# Shaping a minibinder against MazF

The binder covered a patch of the mRNA interferase MazF, from Alphaproteobacteria, where a stretch of helix, several strands and their neighboring loops meet. This surface mixed leucine, valine and methionine side chains with polar and charged groups. The 73-residue binder faced it mainly with its first helix and third strand. All structures and binding outcomes here were predicted from models of the complex, not measured.

Target sequence: MRRCDVVIVALPGDKPRPALVLQSDELLQSASVLVCPFTSGLEFASPHRVVLEPATANGLRSASVLMTEKMQAIRREKCGDVIGHLTASEMAVVEPQLAFVLGLGSTGTS

Starting binder, the first incumbent: ESAAVREAKRLVEMFIINTFGVPPEDFEVIVDRVERKSKKGDPYLALFLKIRRKNGKVSDLLLGATYTEEDLN

Computed backbone of the complex, before any changes:
């Protein structure tokens, strides 16, 4: 499991769902994993979130909304199967929104 | 500070450095600890991560990192 993988996660009180792995590859051996969960259904889209289309490579079965503001660290044992991986093009859409929710887009972008 | 908290901070630090190129001296990850109860009433310790820039600005969005007491020990 490495950065940009899509994995199934078991969040407290929730059914298993896809999540994007965000942690740096040099931290692949850590006991915790930095992830950002997806939700299905376009009604959950918002300006700070990212909609991704299903693709064989990313493992998503339907249009999915990356909930950027729900980025969280979870224990590695809460992560299940890797179902896919985001492409560089998909990450290029995702990363500006992650910067925005972290407050980085207001001071460090052109 | 427990090992789990240090690790969560490092995950976020390295993500910011490597993804956005922010120098490590330009920001700090701050952890707030909040005691919470589960839906069943069991206590657990929630961790919230914040980003402080060196200019004193704190991010508008609070990152949540949730661990049980078992996870922190």
């Amino acid at each position: 499991m490495r950065r940009c993988d899509v994995v199934i996660v078991a969040l407290p009180g929730d059914k298993p769902r896809p999540a994007l792995v965000l942690q740096s590859d040099e931290l692949l051996q850590s006991a915790s994993v930095l992830v950002c969960p997806f939700t299905s259904g376009l009604e959950f889209a918002s300006p700070h979130r990212v909609v991704l289309e299903p693709a064989t490579a990313n493992g998503l079965r339907s249009a999915s909304v990356l909930m950027t503001e729900k980025m969280q660290a979870i224990r590695r044992e809460k992560c299940g199967d890797v179902i896919g991986h985001l492409t560089a093009s998909e990450m290029a859409v995702v990363e500006p929104q992650l910067a925005f929710v972290l407050g980085l887009g207001s001071t460090g972008t052109s | 500070e427990s090992a789990a908290v240090r690790e969560a901070k490092r995950l976020v630090e390295m993500f910011i450095i490597n993804t956005f190129g922010v120098p490590p001296e330009d920001f700090e990850v701050i952890v707030d600890r909040v005691e919470r109860k589960s839906k069943k009433g069991d206590p657990y310790l929630a961790l919230f991560l914040k980003i402080r820039r060196k200019n004193g600005k704190v991010s508008d969005l609070l990152l949540g990192a949730t661990y049980t007491e078992e996870d922190l020990n």

Each step was made on the best design so far, the incumbent, and compared with it. All replacements were in the binder.

## The first helix and the target's L104 loop

Step 1 combined E7D and R53F and was predicted to leave binding about the same. In the helix, E7 had hydrogen-bonded to target A31 and S32, which the shorter aspartate hardly reached. On the second strand, F53 kept the arginine's contact with target L104 and added G103. A loss and a gain may have cancelled, and the incumbent stayed.

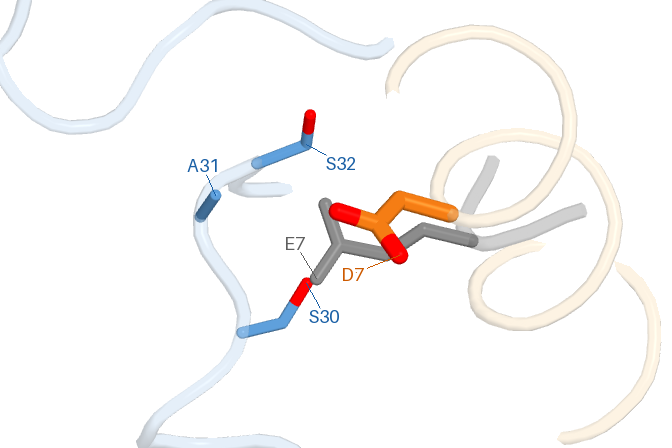
E7D beside target S30, A31 and S32, with the old side chain gray, the new one orange and target residues blue. In every panel, a dashed line is a polar contact in that particular model; only those that persist from model to model count as bonds in the text.

Step 2, F15L with L61M, also left predicted binding essentially unchanged. F15 had filled a hydrophobic pocket of target L22, L34, M71, L98 and L102, whereas leucine reached only L34 and M71. M61 lay against target V101, as L61 had. The contacts did not explain why the emptier pocket cost nothing overall. Neither replacement was kept.

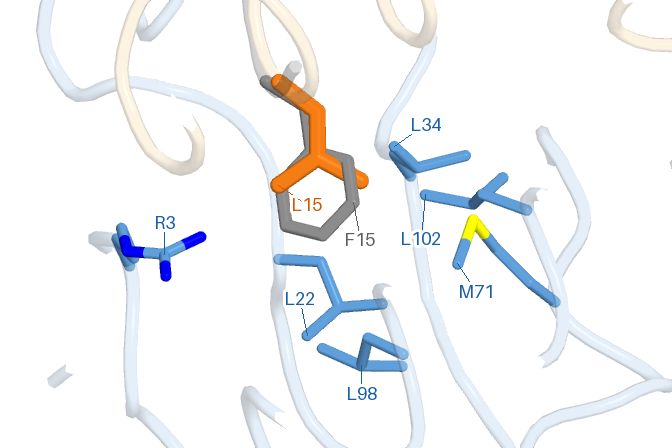
F15L among target L22, L34, M71, L98 and L102.

In step 3, E7R, F20M, R53M and A65R were predicted to diminish binding sharply. The variant could not be placed reliably, so its contacts were unknown. Possible causes included reversing the charge of E7, a hydrogen-bond partner of target S32, and removing the F20 ring from target L98, A99 and L104.

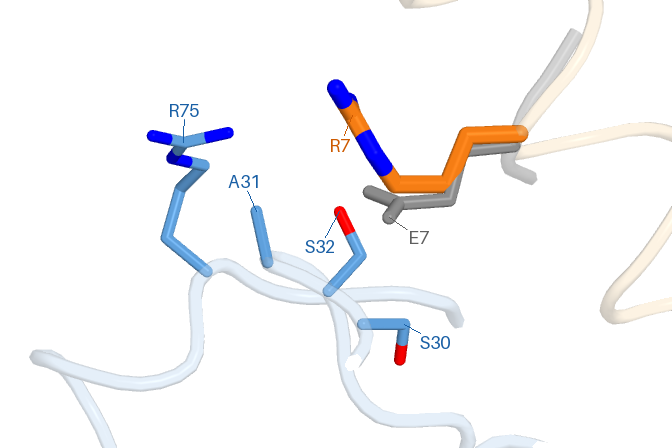
E7R laid onto the earlier design's pose, near target S30, A31, S32 and R75.

R53E and S59E, in step 4, were predicted to diminish binding severely. Again the model found no convincing placement. Both positions had bordered target L102 to L104, a largely nonpolar stretch that may offer carboxylates little in return for shedding water.

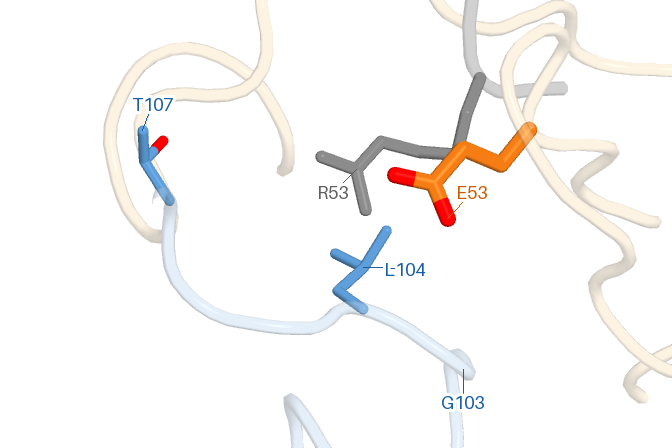
R53E beside target G103, L104 and T107.

Step 5 brought E7S, A8L, F15R and Y67F, and predicted binding was greatly diminished. With no trustworthy complex, only the old contacts offered clues. Arginine would bring a charge to the oily pocket around F15, and Y67F removed the hydroxyl from a residue that had hydrogen-bonded to target S32.

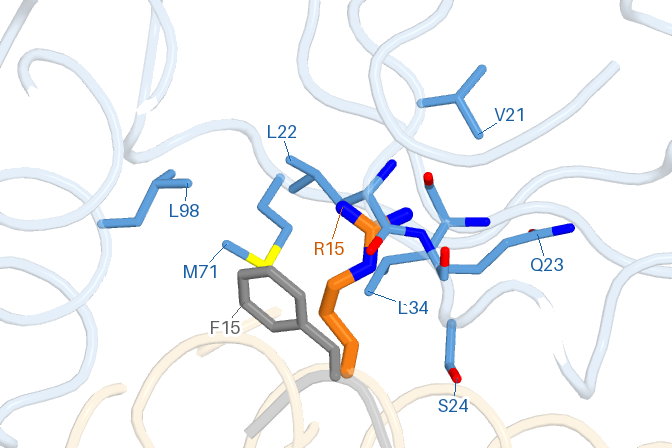
F15R laid onto the earlier design's pose, among target L22, L34, M71 and L98.

Step 6 joined F15L, T19H, R53F and L61A and was predicted to boost binding greatly. L15 touched only target L34, and H19 rested on target R3 and S24, where threonine had bonded to R3 and touched E95. F53 covered target G103 and L104, while A61 let go of V101. Binder I16 and F20 both gained contact with target L102.

F15L and R53F had each appeared in a neutral step, so the gain may have depended on the combination, perhaps through a slight reseating of the helix. All four replacements entered the new incumbent.

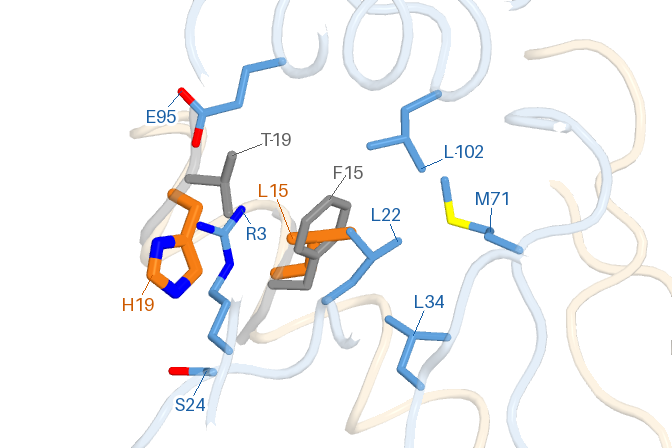
F15L and T19H with target R3, L22, S24, L34, M71, E95 and L102.

## The target's L27 face and the binder's third strand

With E7K, R10L, L11K and N18Q, step 7 was predicted to diminish binding drastically. No dependable binding geometry emerged. L11 had nestled among target Q23, L27, S32, V33 and L34, probably a poor setting for a lysine, and K7 could not accept hydrogen bonds as the glutamate side chain could.

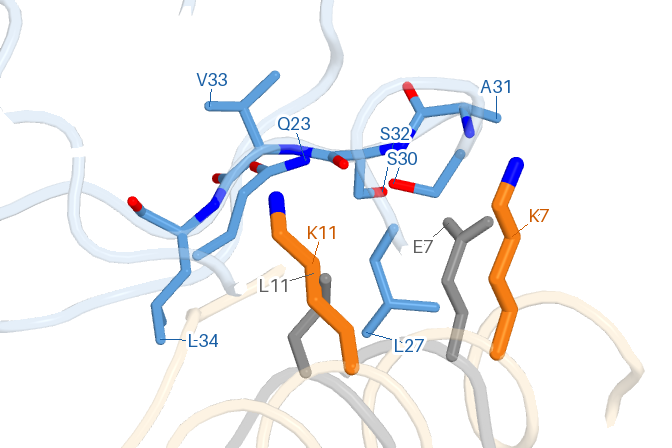
L11K and E7K laid onto the earlier design's pose, near target Q23, L27, A31, S32 and V33.

A large predicted drop in binding followed R10E, N18Y, F53L and L62N in step 8. E10 gained contact with target L27, but Y18 merely leaned on target E26, where asparagine had hydrogen-bonded to S24 and E26. L53 only grazed target G103 and L104, and N62 left target V101. Lost polar and hydrophobic contacts probably both contributed.

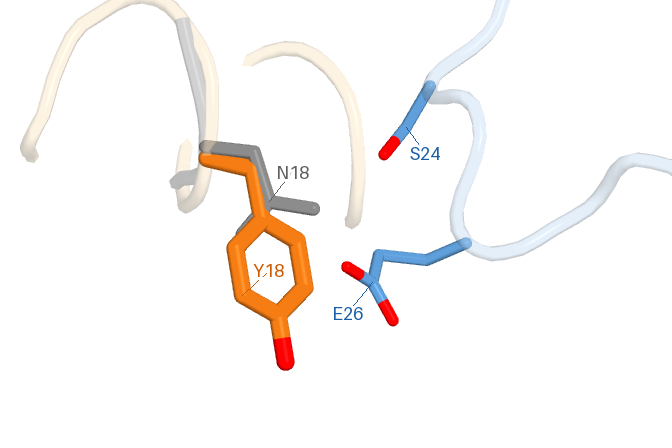
N18Y beside target S24 and E26.

Step 9 tried V5T, Y44F, A61L and L62D, which were predicted to diminish binding. Position 5 remained off the interface, and F44 touched target P12 as tyrosine had. L61 regained target V101, but D62 gave it up and sat near target E69, another acid. Binder L63 also lost its backbone hydrogen bond to that glutamate, so a disturbed third strand was a plausible cause.

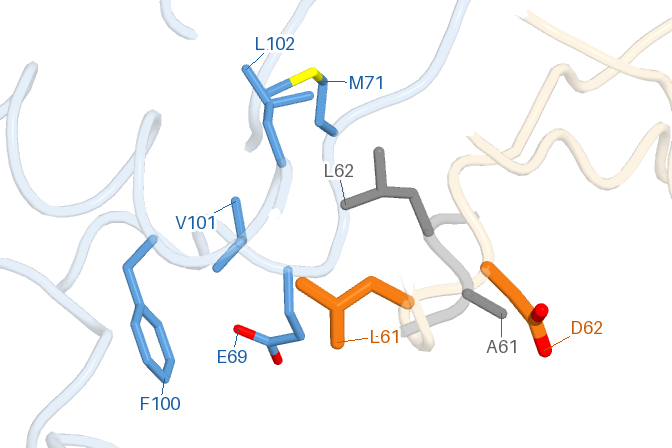
L62D and A61L near target E69, M71, V101 and L102.

Binding was predicted to diminish with step 10's I16F, F53T, L62R and G64A. F16 added target L104 to its L102 contact, but T53 and R62 made no lasting contact where the old hydrophobic side chains had touched target G103, L104 and V101. A64 kept the glycine's backbone hydrogen bond to target A73 and lost the one to M71. The larger ring at 16 apparently could not compensate.

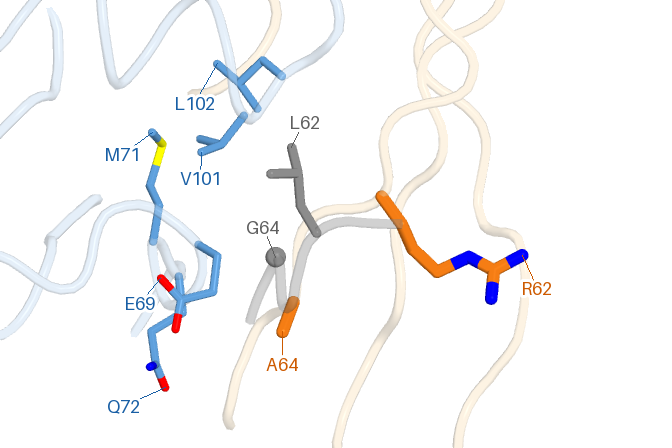
G64A and L62R near target M71, Q72, V101 and L102.

Step 11 made L11E, K39H, L63F and T66V and was predicted to diminish binding. E11 formed hydrogen bonds with target Q23, S30 and S32 but lost the leucine's hold on V33 and L34. H39 added contact with target P12, F63 lost the backbone bond to target E69, and V66 lacked the hydroxyl that had bonded to target Q72. The new polar bonds may not have repaid the cost of partly burying a charge.

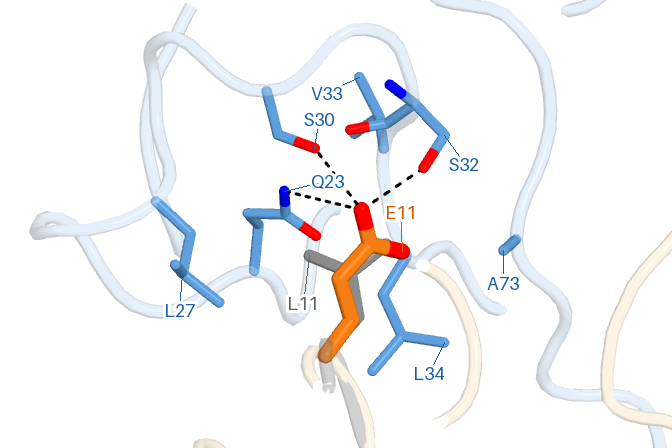
L11E among target Q23, L27, S30, S32, V33 and L34.

The N18T and F53L pair of step 12 diminished predicted binding. The shorter threonine lost the asparagine's hydrogen bonds to target S24 and E26, and leucine only brushed target G103 and L104, where the ring had rested. Both positions seemed to need reach, although their effects could not be separated.

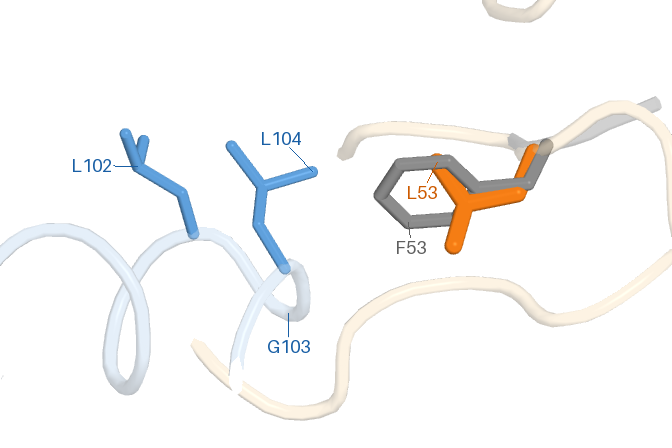
F53L beside target L102, G103 and L104.

## The hydrophobic pocket and its surroundings

Step 13 combined L15F, H19T, S38E and K40R and was predicted to boost binding. F15 refilled the pocket of target L22, L34, M71, L98 and L102, and T19 moved from target R3 and S24 back to E95. E38 stayed clear of the target. Where K40 had only touched target G13, R40 hydrogen-bonded to its backbone and formed a salt bridge with D14, which binder K39 now also engaged.

Pocket filling and charge pairing could both have helped. The variant became the incumbent, leaving only F53 and A61 from step 6.

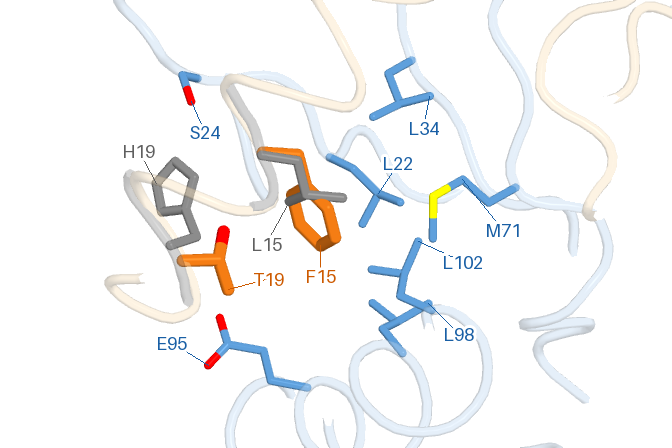
L15F and H19T with target L22, S24, L34, M71, E95, L98 and L102.

F15W, N18K, A65L and Y67Q, in step 14, were predicted to diminish binding. W15 and L65 touched the same target residues as their predecessors. K18, however, lost the hydrogen bonds to target S24 and E26, and Q67 lost the tyrosine's bond to target S32 and its contact with R75. Binder R40 also lost its salt bridge. These losses around the pocket were the likelier explanation.

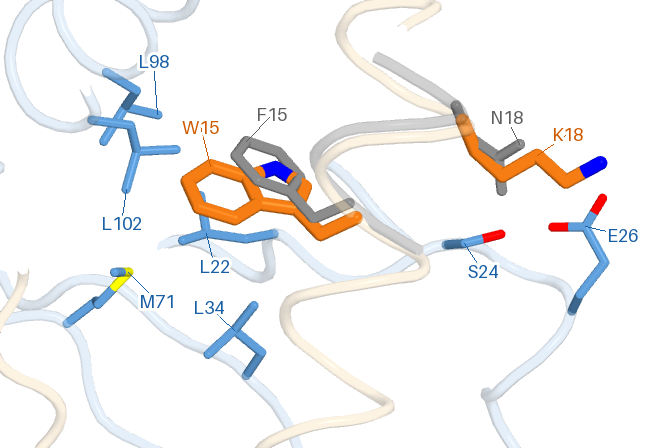
F15W and N18K with target L22, S24, E26, L34, M71, L98 and L102.

In step 15, L63P and G64L were predicted to boost binding. P63 barely met target Q72, which leucine had rested against. L64 kept the glycine's backbone bond to target A73 and added a side chain against M71 and L102, and binder I51 also reached L102. Fuller burial of this hydrophobic patch was a reasonable explanation, though proline may have helped by shaping the strand. Both replacements joined the incumbent.

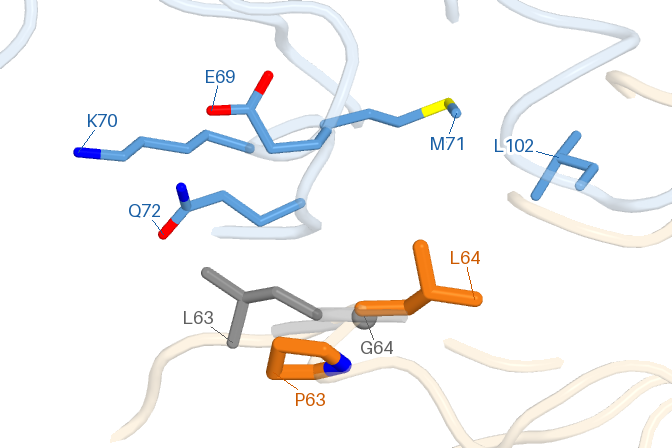
G64L and L63P near target K70, M71, Q72 and L102.

Step 16 introduced A8Y, M14Y, F20L and D42L and was predicted to diminish binding strongly. The tyrosines added contacts, Y8 with target A73 and Y14 with target S24 and E26. L20, though, lost the ring's contacts with target L98 and L104, and L42 lost the aspartate's hydrogen bond to the backbone of target G13. The added bulk apparently could not offset these losses.

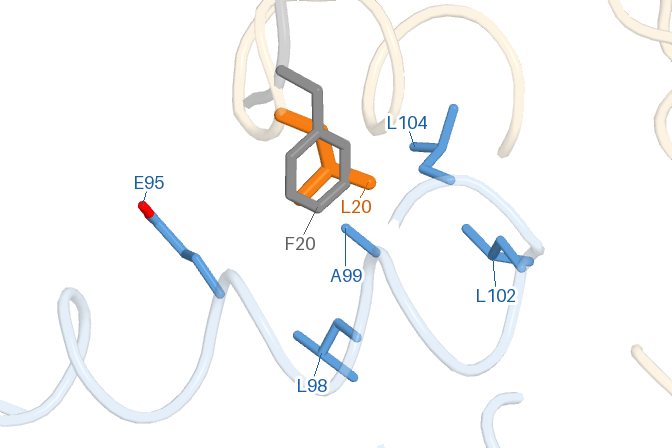
F20L among target E95, L98, A99, L102 and L104.

Predicted binding was diminished by K57D, L62F, P63F and L64I in step 17. D57 lost the lysine's hydrogen bond to the backbone of target G103, and F62 left target V101 and L102. F63 settled against target L34, M71 and L102, while I64 gained a backbone bond to M71 but lost the leucine's packing. Binder F15 lost target L98 and L102, suggesting that the new ring competed for its pocket.

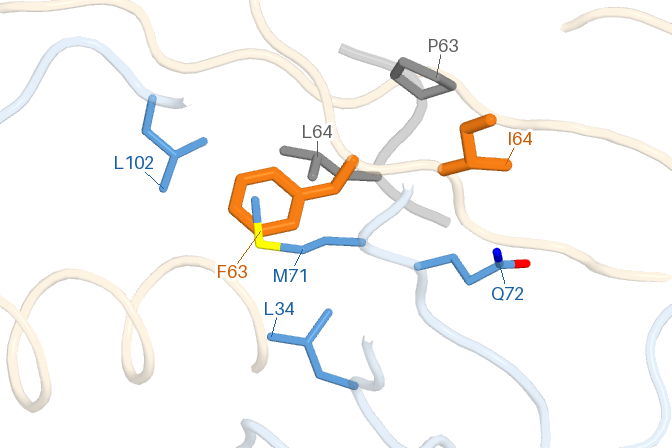
L64I and P63F near target L34, M71, Q72 and L102.

## The interface as a whole

The best design was the incumbent from step 15, which differed from the start by S38E, K40R, R53F, L61A, L63P and G64L. Its interface was modeled with confidence, and it was predicted to bind far better than the starting binder.

Best design: ESAAVREAKRLVEMFIINTFGVPPEDFEVIVDRVERKEKRGDPYLALFLKIRFKNGKVSDALPLATYTEEDLN

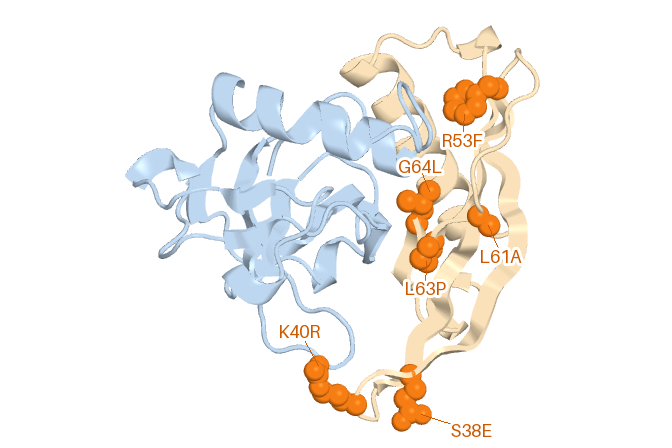
The whole final complex, with the target pale blue, the binder pale orange and side chains that differ from the start as orange spheres.

The predictions favored a hydrophobic center on the patch around target M71, L98, L102 and L104, carried by phenylalanines at binder positions 15, 20 and 53 and leucines at 62 and 64. Binder L11 covered target L27 and V33. Position 15 tolerated leucine, and 61 could be as small as alanine.

Around that center, they favored well-matched polar groups: binder E7 and Y67 for target S32, N18 for target S24, and T66 for target Q72. Basic side chains at 39 and 40 suited target D14, while the third strand's backbone paired with target A73.

Because replacements came in groups, the warnings remained inferences. The predictions disfavored charges at binder 11, 15 and 62, a basic residue at 7, acids facing the target's L104 loop, smaller side chains in place of F20 or F53, and replacements that gave up the hydrogen bonds of N18 or Y67.